# Mutating an antibody Fv against peptide deformylase

A phenylalanine flanked by glutamate and methionine, on a surface strand, is the landmark of this site on Histophilus somni peptide deformylase.

Target sequence: MALLNVLIYPDERLKTVAEPVSVFDEELQTFIDNMFETMYHEEGIGLAATQVNVHKRIITIDIEGTKENQIVLINPKILESFGETGIEEGCLSLPGLRGFVPRKETVKVKAQNRQGEEFMLDADGLLAICIQHEIDHLNGIVFADHLSPLKRQRMKEKLLKLQKQIAKNR

Starting antibody Fv: VH: QVQLVQSGAEVKKPGSSVKVSCKASGYTSTSSEANWVRQAPGQGLEWMGWIQPYVNMYYYNPKFKGRVTITADKSTSTAYMELSSLRSEDTAVYYCARSERRRPFDYWGQGTTVTVSS VL: DIVMTQSPDSLAVSLGERATINCRSSQSLLDITGNNLVEWYQQKPGQPPKLLIYKASNRASGVPDRFSGSGSGTDFTLTISSLQAEDVAVYYCFHNLKTPFTFGGGTKVEIK

Modelled complex:
């Protein structure tokens, strides 16, 4: 089991638009397992493959963190959305930072599971917000991109300072 | 020890809709799928679709061309199958089936007879 | 859609004799983990189906040892080693490899 390296904003690789998955093989299964391990190790509820520098349309979600209700969304597409909501969002690629992002309250999503089977998912609440957050990652968008330019710049500065401190081998 | 109890028999006119319920008693896994299967008189079994109620994931057999809707109410442990625009060919026994986890169909309801006639 | 073809349509077997039911799929039912995603169901008159076999060869809980499943890829067999009176039923194969899931046409087993 391998922990994957999570990219930290403002890393340019977070801006890459992911490509569809067409091959559902054992390598994909191993990668998905590693995404879940990384997500749990980092104490996250969602992770997009873009965040670990893999440019495929793959999302892992576990809202409750119990490993009993793991959700995999491959090639997800929001078909319908309704209502308005928002919370203070966090992200594994923006550690220690939070920001309010307006989101749709409910979404209807078409996706494939890890075996390549198509399904529909009608989501609301935290799950709907998480899905929209993770799909943004697949499109090269982080939650900071929804904030004012001033807030975004302050977040960028905080994260660059944090990365410099981590990089110091003292 | 899961038991599935379905709603009673229905007689419907062509063009109307029917909604069959299936209540689970006993424990069920949050990853369990509720499936719907029908059987016309003297015919074989036909799979209609599934729902995973905890996360509201579902799939409907395209053969029914959007006439099938499968829903669930987690608070009452009840799954529902609604078939719209009924035709005489929809006369069948409708079964719900659930898996212990994801698959196979470990538990079956008693069946609900739906008769479509004018 | 994956087509499941059962043979024979009906089968008459003497008590205590072997009954063999065949199921062929239009595509391989082997998944990427090495499991053949085939199930067998028994249905007696006026009753819902009952699971006998899953993943081609695994007996479900409470199913007598006389029922066994075998096969791989596209060709699968349900065997009743010593037919009992209570085994008179229609038997269906079923796949859940990928949606839509489909049943075979059924095989009626009778006492000769």
């Amino acid at each position: 089991m391998a922990l994957l390296n999570v990219l930290i904003y403002p890393d340019e690789r977070l801006k890459t638009v992911a490509e569809p998955v067409s091959v559902f093989d054992e390598e994909l299964q191993t990668f998905i397992d590693n995404m879940f391990e990384t997500m749990y190790h980092e104490e996250g509820i969602g992770l997009a493959a873009t965040q670990v520098n893999v440019h495929k349309r793959i999302i892992t979600i576990d809202i409750e963190g119990t490993k009993e209700n793991q959700i995999v969304l491959i090639n997800p597409k929001i078909l319908e959305s309704f209502g308005e909501t928002g919370i203070e969002e966090g992200c594994l690629s923006l550690p220690g930072l939070r920001g309010f992002v307006p989101r749709k309250e409910t979404v209807k999503v078409k996706a494939q599971n890890r075996q390549g089977e198509e399904f529909m998912l009608d989501a609301d609440g935290l799950l709907a917000i998480c899905i929209q957050h993770e799909i943004d990652h697949l499109n090269g968008i982080v939650f900071a991109d929804h904030l004012s330019p001033l807030k975004r710049q302050r977040m960028k500065e905080k994260l660059l300072k944090l990365q410099k401190q981590i990089a110091k081998n003292r | 020890q899961v038991q599935l109890v379905q709603s009673g028999a229905e007689v419907k006119k062509p063009g109307s809709s029917v909604k069959v319920s299936c209540k689970a008693s006993g424990y069920t896994s949050t990853s369990s799928e509720a499936n719907w299967v029908r059987q016309a008189p003297g015919q074989g079994l036909e799979w209609m679709g599934w729902i995973q109620p905890y996360v509201n994931m579902y799939y409907y057999n395209p053969k029914f061309k959007g006439r099938v809707t499968i829903t669930a109410d987690k608070s009452t442990s009840t799954a529902y199958m609604e078939l719209s625009s009924l035709r005489s060919e929809d006369t069948a026994v409708y079964y719900c089936a659930r898996s212990e986890r994801r698959r196979p169909f470990d538990y079956w309801g008693q069946g609900t007879t739906v008769t479509v006639s004018s | 859609d994956i087509v499941m073809t059962q043979s024979p349509d009906s089968l008459a077997v003497s008590l205590g004799e072997r009954a063999t039911i065949n199921c062929r799929s239009s595509q391989s039912l082997l998944d990427i983990t090495g499991n053949n995603l085939v199930e067998w169901y028994q249905q007696k008159p006026g009753q819902p189906p009952k699971l006998l076999i899953y993943k081609a060869s695994n007996r479900a809980s409470g199913v007598p040892d006389r029922f066994s499943g075998s096969g791989s890829g596209t060709d699968f067999t349900l065997t009743i080693s010593s037919l009992q009176a209570e085994d008179v039923a229609v038997y269906y194969c079923f796949h859940n490899l990928k949606t839509p899931f489909t049943f075979g046409g059924g095989t009626k087993v009778e006492i000769k």

All structures and outcomes here come from comparing computed models, and none is measured. Numbering runs sequentially along each chain, without an antibody scheme. Each design is compared with its parent, the best design so far.

At the start, heavy-chain CDR-H2 lies along target strand residues Glu118 to Asp122, while CDR-H3 reaches target Glu117.

## Heavy-chain Met57 to Trp and Arg103 to Lys, light-chain Leu97 to Lys

When these mutations enter the parent, predicted binding declines sharply. In the parent, heavy-chain Met57 nestles against target Ile71, Phe119 and Leu121, while heavy-chain Arg103 forms a salt bridge with target Glu117, which light-chain Leu97 grazes. The mutant cannot be placed reliably. Tryptophan may be too bulky, but its effect is not isolated.

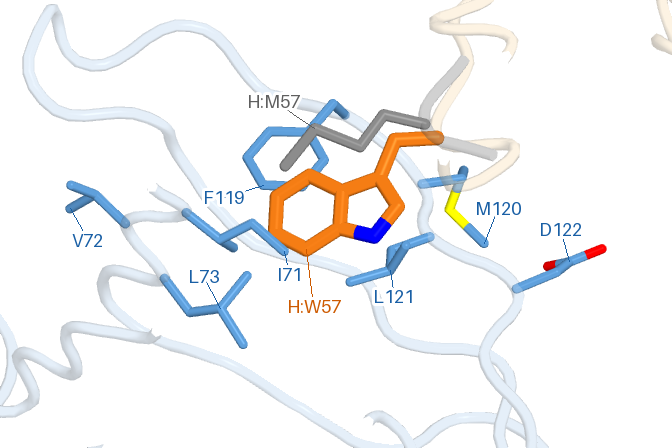
Heavy-chain Met57 to Trp, laid onto the parent's pose near target Ile71, Phe119 and Leu121, with the old side chain gray, the new one orange and target residues blue. Only one of the repeated predictions is pictured each time, with dashes for its possible hydrogen bonds; a bond that most other predictions lack is treated as absent in the text.

## Heavy-chain Trp50 to Tyr, Tyr58 to Gly and Arg102 to Lys

With these mutations, binding is expected to fall far below the parent's. Originally, heavy-chain Trp50 rests on target Phe119, and heavy-chain Arg102 engages target Gln115 and Glu117. Heavy-chain Tyr58 hydrogen-bonds to target Lys108 and Asp122 and pairs backbones with target Met120. No dependable pose emerges. Glycine could loosen that pairing, though any of the mutations may contribute.

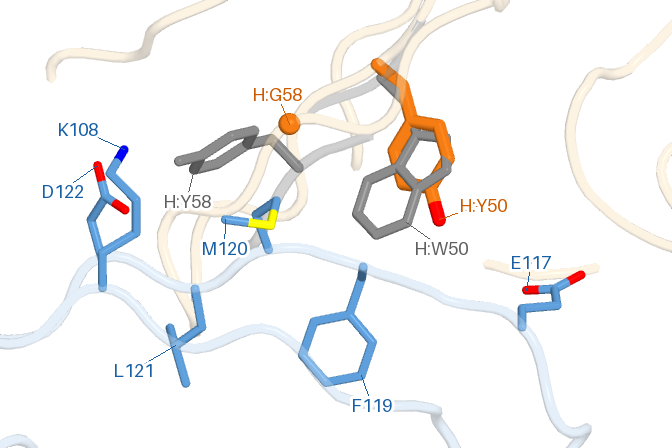
Heavy-chain Tyr58 to Gly and Trp50 to Tyr, laid onto the parent's pose near target Lys108, Phe119, Met120 and Asp122.

## Heavy-chain Met57 to Tyr

Predicted affinity for this mutation is severely compromised. The parent's packing against target Ile71, Phe119 and Leu121 gives way to an uncertain pose. That hydrophobic patch probably suits flexible methionine better than a rigid aromatic ring, which also fits the tryptophan result.

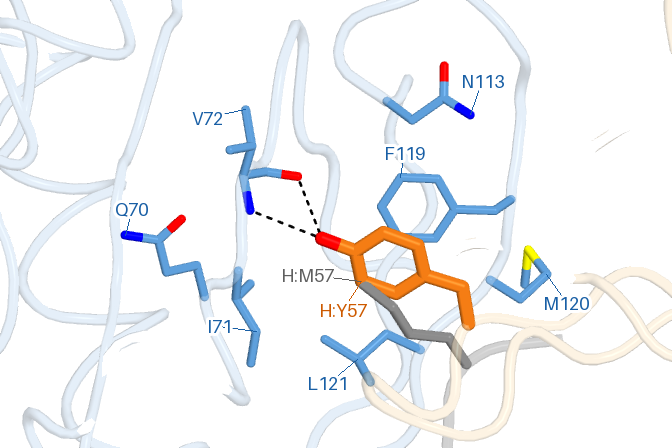
Heavy-chain Met57 to Tyr beside target Ile71, Phe119 and Leu121.

## Heavy-chain Trp50 to Phe, Asn56 to His and Tyr59 to Phe

When the parent takes these CDR-H2 mutations, modelled binding drops steeply. Heavy-chain Asn56 normally hydrogen-bonds to the backbone of target Asp122, while heavy-chain Trp50 and Tyr59 lean on target Phe119 and Glu118, respectively. The mutant has no trustworthy pose, so the contacts cannot say which change matters.

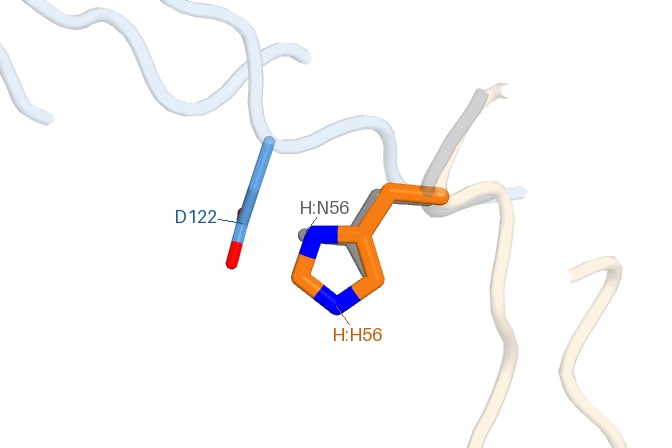
Heavy-chain Asn56 to His beside target Asp122.

## Heavy-chain Val55 to Phe and Arg103 to Gly, light-chain Ile32 to Val

For this design, binding is expected to stay about level with the parent, which is retained. Heavy-chain Phe55 keeps valine's contact with target Ile71 and also reaches target Asn69. Heavy-chain Gly103 gives up the salt bridge to target Glu117, and light-chain Val32 in CDR-L1 keeps target Asp25 but loses Gln29. Gains and losses may cancel, or each may be small.

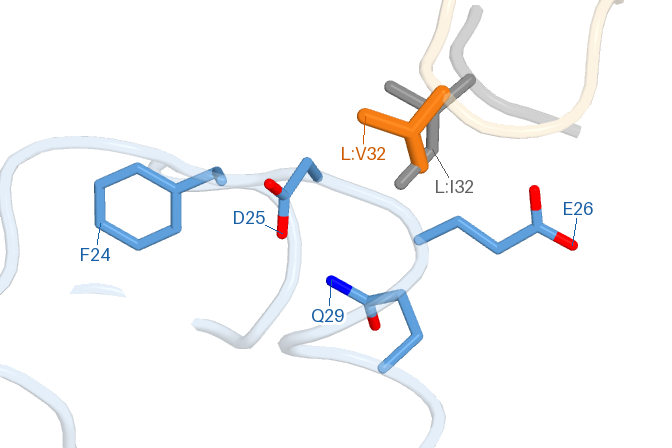
Light-chain Ile32 to Val near target Asp25 and Gln29.

## Heavy-chain Ser31 to Asp and Val55 to Asp, light-chain Ile32 to Val

Predicted affinity for this combination is badly compromised, and no reliable pose is found. In the parent, heavy-chain Ser31 has no steady partner, while heavy-chain Val55 touches target Ile71. Since the light-chain mutation is tolerated in the previous design, suspicion falls on the aspartates, which would bring negative charge toward a hydrophobic residue and an already acidic loop.

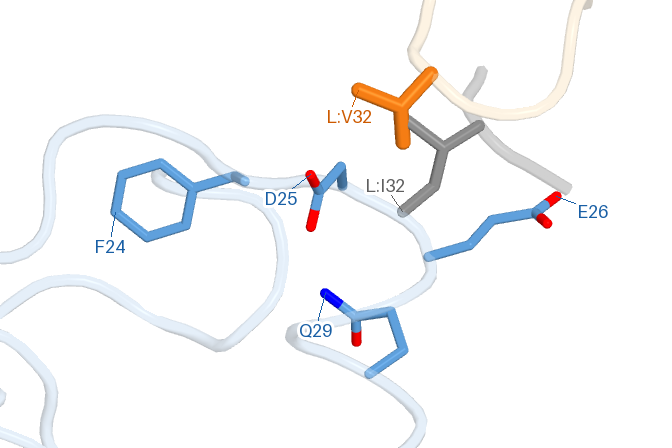
Light-chain Ile32 to Val with target Phe24, Asp25, Glu26 and Gln29.

## Heavy-chain Tyr59 to Arg

When this arginine is introduced, predicted binding declines. It preserves tyrosine's packing against target Glu118 and adds a salt bridge there, but heavy-chain Arg102 loses its bridge to target Glu117. The new charge pair apparently fails to repay that loss or the loss of the ring.

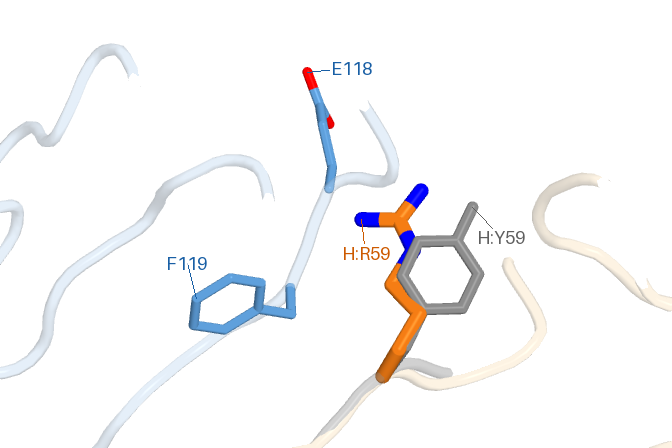
Heavy-chain Tyr59 to Arg beside target Glu118 and Phe119.

## Light-chain Leu97 to Ser

With serine here, binding is expected to roughly match the parent's. Both side chains only skim target Glu117, suggesting that this CDR-L3 position contributes little. Leucine stays.

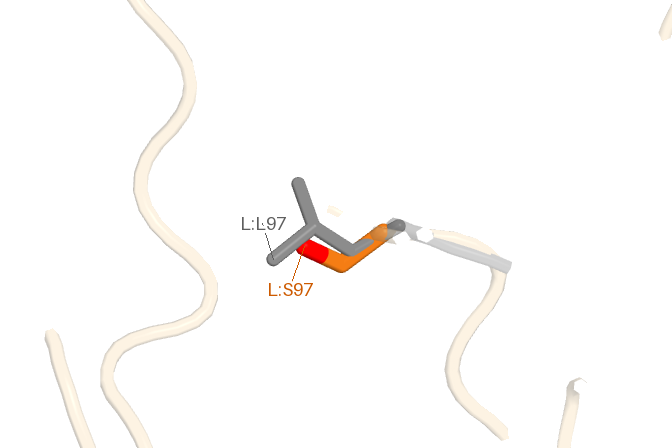
Light-chain Leu97 to Ser, with no target residue close enough to draw.

## Light-chain Thr99 to His

Predicted affinity for this mutation is improved. Threonine in CDR-L3 only brushes target Glu117 and Glu118, whereas histidine hydrogen-bonds to the backbone of Glu118. Its longer reach plausibly explains the gain, even though light-chain Ile32 slips off target Asp25. This design becomes the parent.

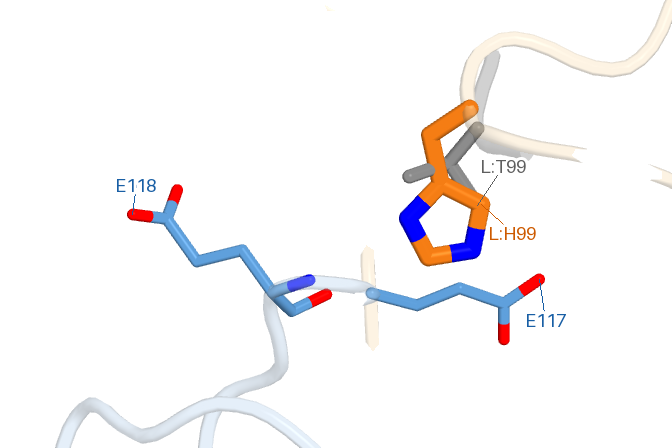
Light-chain Thr99 to His beside target Glu117 and Glu118.

## Heavy-chain Asn56 to Gly, Arg102 to Thr and Arg103 to Gln

When these mutations enter the new parent, computed binding falls sharply. Heavy-chain Gly56 loses asparagine's hydrogen bonds and packing with target Asp122, and neither CDR-H3 replacement keeps its salt bridge to target Glu117. Heavy-chain Met57 also leaves target Ile71. New contacts, including a hydrogen bond from heavy-chain Gln52 to target Asn69, seem unable to offset losses at both ends of the strand.

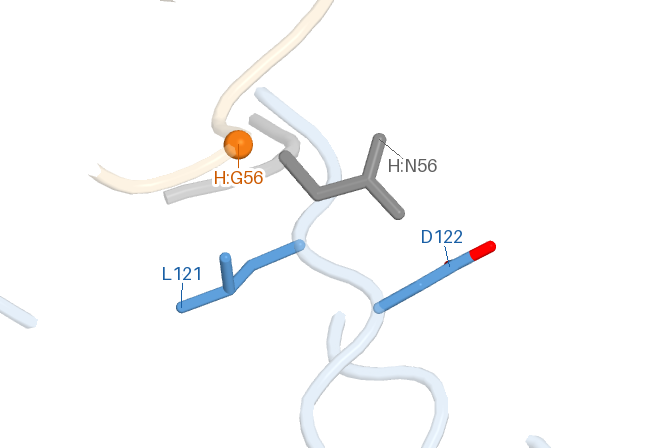
Heavy-chain Asn56 to Gly beside target Leu121 and Asp122.

## Light-chain Lys98 to Gln

Once glutamine is in place, binding is expected to stay about level. Either residue makes only glancing contact with target Glu117, so the charge seems dispensable in this parent. Light-chain Ile32 picks up target Phe24 without evident benefit, and the mutation is not kept.

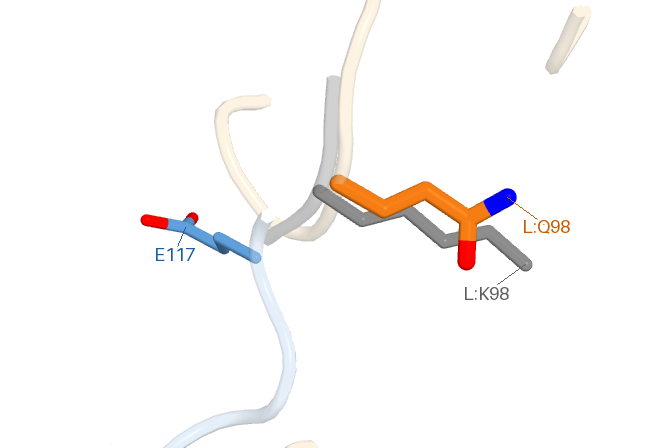
Light-chain Lys98 to Gln near target Glu117.

## Heavy-chain Val55 to Leu, light-chain Ile32 to Val and Phe101 to Tyr

Predicted affinity for this set is improved. Heavy-chain Leu55 covers target Asn69 as well as Ile71. Light-chain Tyr101 packs against and hydrogen-bonds to target Glu117, which phenylalanine, lacking the hydroxyl, scarcely reaches. Meanwhile, light-chain Val32 eases off target Gln29, and heavy-chain Met57 loses target Ile71. Either gain could be responsible, and all three mutations carry forward.

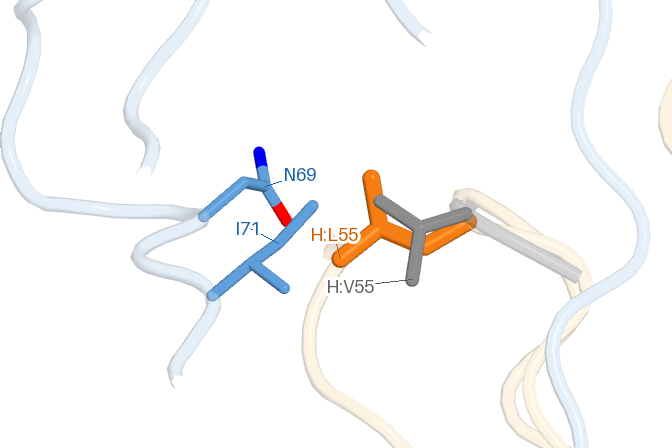
Heavy-chain Val55 to Leu beside target Asn69 and Ile71.

## Heavy-chain Trp50 to His and Tyr59 to Phe, light-chain His99 to Arg

When these mutations are introduced, predicted binding declines steeply. Heavy-chain His50 loses tryptophan's contact with target Phe119, and heavy-chain Phe59 largely withdraws from target Glu118 and Phe119. Light-chain Arg99 trades the hydrogen bond to target Glu118's backbone for a salt bridge with target Glu117, from which light-chain Tyr101 disengages. Again, a new charge pair appears not to cover the contacts lost around it.

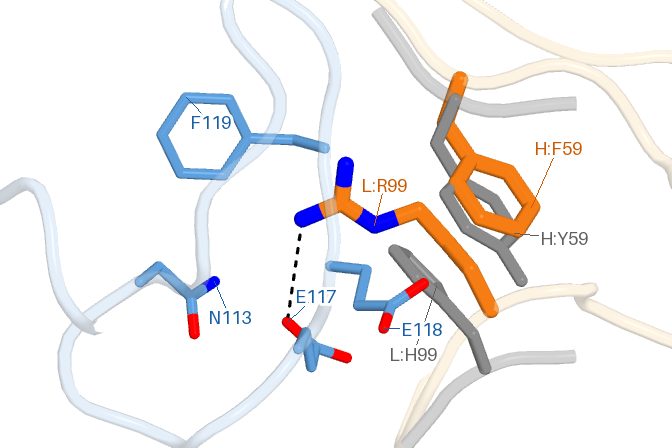
Light-chain His99 to Arg and heavy-chain Tyr59 to Phe near target Glu117, Glu118 and Phe119.

## Heavy-chain Tyr54 to His, Glu100 to Lys and Arg103 to Gly

With these mutations, binding is expected to increase over the parent's. Heavy-chain His54 keeps tyrosine's hydrogen bond to target Glu64 and its contact with target Asn69, and now also packs against Glu64. Nearby, heavy-chain Thr30 and Ser31 engage target Glu68 and heavy-chain Gln52 bonds to target Asn69, although light-chain Tyr101 loses its packing on target Glu117.

Heavy-chain positions 100 and 103 have no steady target contact in either parent or mutant. The smaller histidine may let the target loop settle closer, and lysine may suit the acidic surface from a distance, but neither effect is isolated. This design becomes the parent.

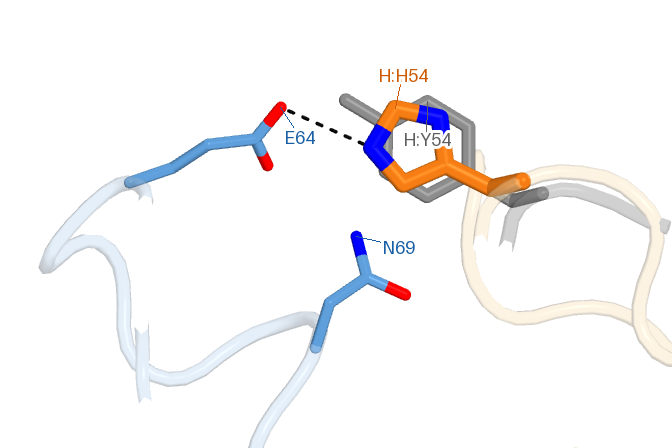
Heavy-chain Tyr54 to His beside target Glu64 and Asn69.

## Heavy-chain Tyr59 to Ile

Predicted affinity for this mutation is compromised. Tyrosine rests on target Glu118, whereas isoleucine shifts to target Phe119, and heavy-chain Trp50 loses its own contact there. The branched side chain may be displacing a useful neighbor. Tyrosine stays.

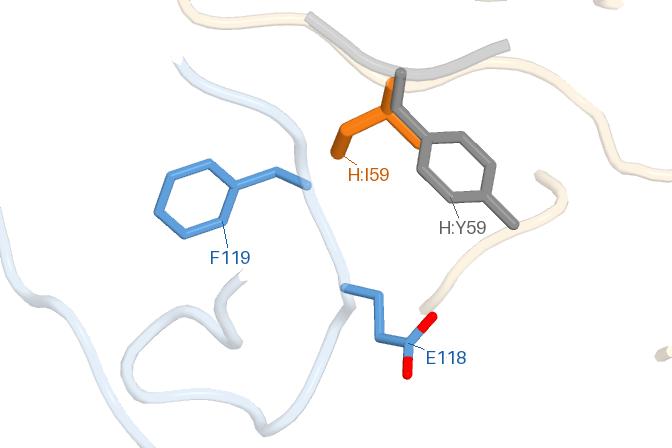
Heavy-chain Tyr59 to Ile beside target Glu118 and Phe119.

## The resulting Fv and what the target wants

The best design combines heavy-chain Tyr54 to His, Val55 to Leu, Glu100 to Lys and Arg103 to Gly with light-chain Ile32 to Val, Thr99 to His and Phe101 to Tyr. Its interface is confidently modelled, and it is predicted to bind far better than the start.

Final sequence: VH: QVQLVQSGAEVKKPGSSVKVSCKASGYTSTSSEANWVRQAPGQGLEWMGWIQPHLNMYYYNPKFKGRVTITADKSTSTAYMELSSLRSEDTAVYYCARSKRRGPFDYWGQGTTVTVSS VL: DIVMTQSPDSLAVSLGERATINCRSSQSLLDVTGNNLVEWYQQKPGQPPKLLIYKASNRASGVPDRFSGSGSGTDFTLTISSLQAEDVAVYYCFHNLKHPYTFGGGTKVEIK

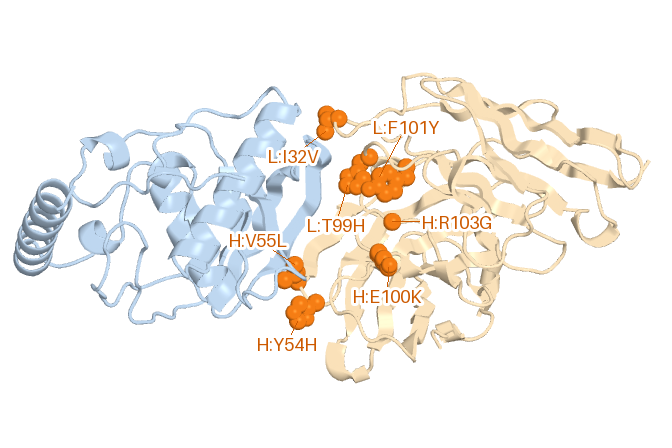
The whole final complex, with the target pale blue, the binder pale orange and side chains that differ from the start as orange spheres.

The predictions favor keeping CDR-H2 paired with the target strand, through heavy-chain Asn56 and Tyr58 against target Asp122 and Met120. Around target Phe119 and Glu118, they favor a large aromatic at heavy-chain 50, flexible methionine at 57 and tyrosine at 59. Single mutations support the last two, while the case for the others rests on contacts and grouped mutations.

At target Glu117 and Glu118, the models favor light-chain His99 as a backbone hydrogen-bond partner, the only gain traced to one mutation. Heavy-chain Arg102 supplies a salt bridge, whereas heavy-chain Arg103 appears expendable. Light-chain Tyr101 is less certain, since its contacts are not evident in the final interface. Along target Glu64 to Ile71, the favored combination is a compact polar ring at heavy-chain 54 and a hydrophobic side chain at 55, with hydrogen bonds from CDR-H1.

The predictions argue against aromatics at heavy-chain 57 and, more tentatively, against glycine in the paired strand, smaller rings at heavy-chain 50 and aspartates facing the acidic loop. They also give no reason to add a salt bridge at the cost of existing contacts.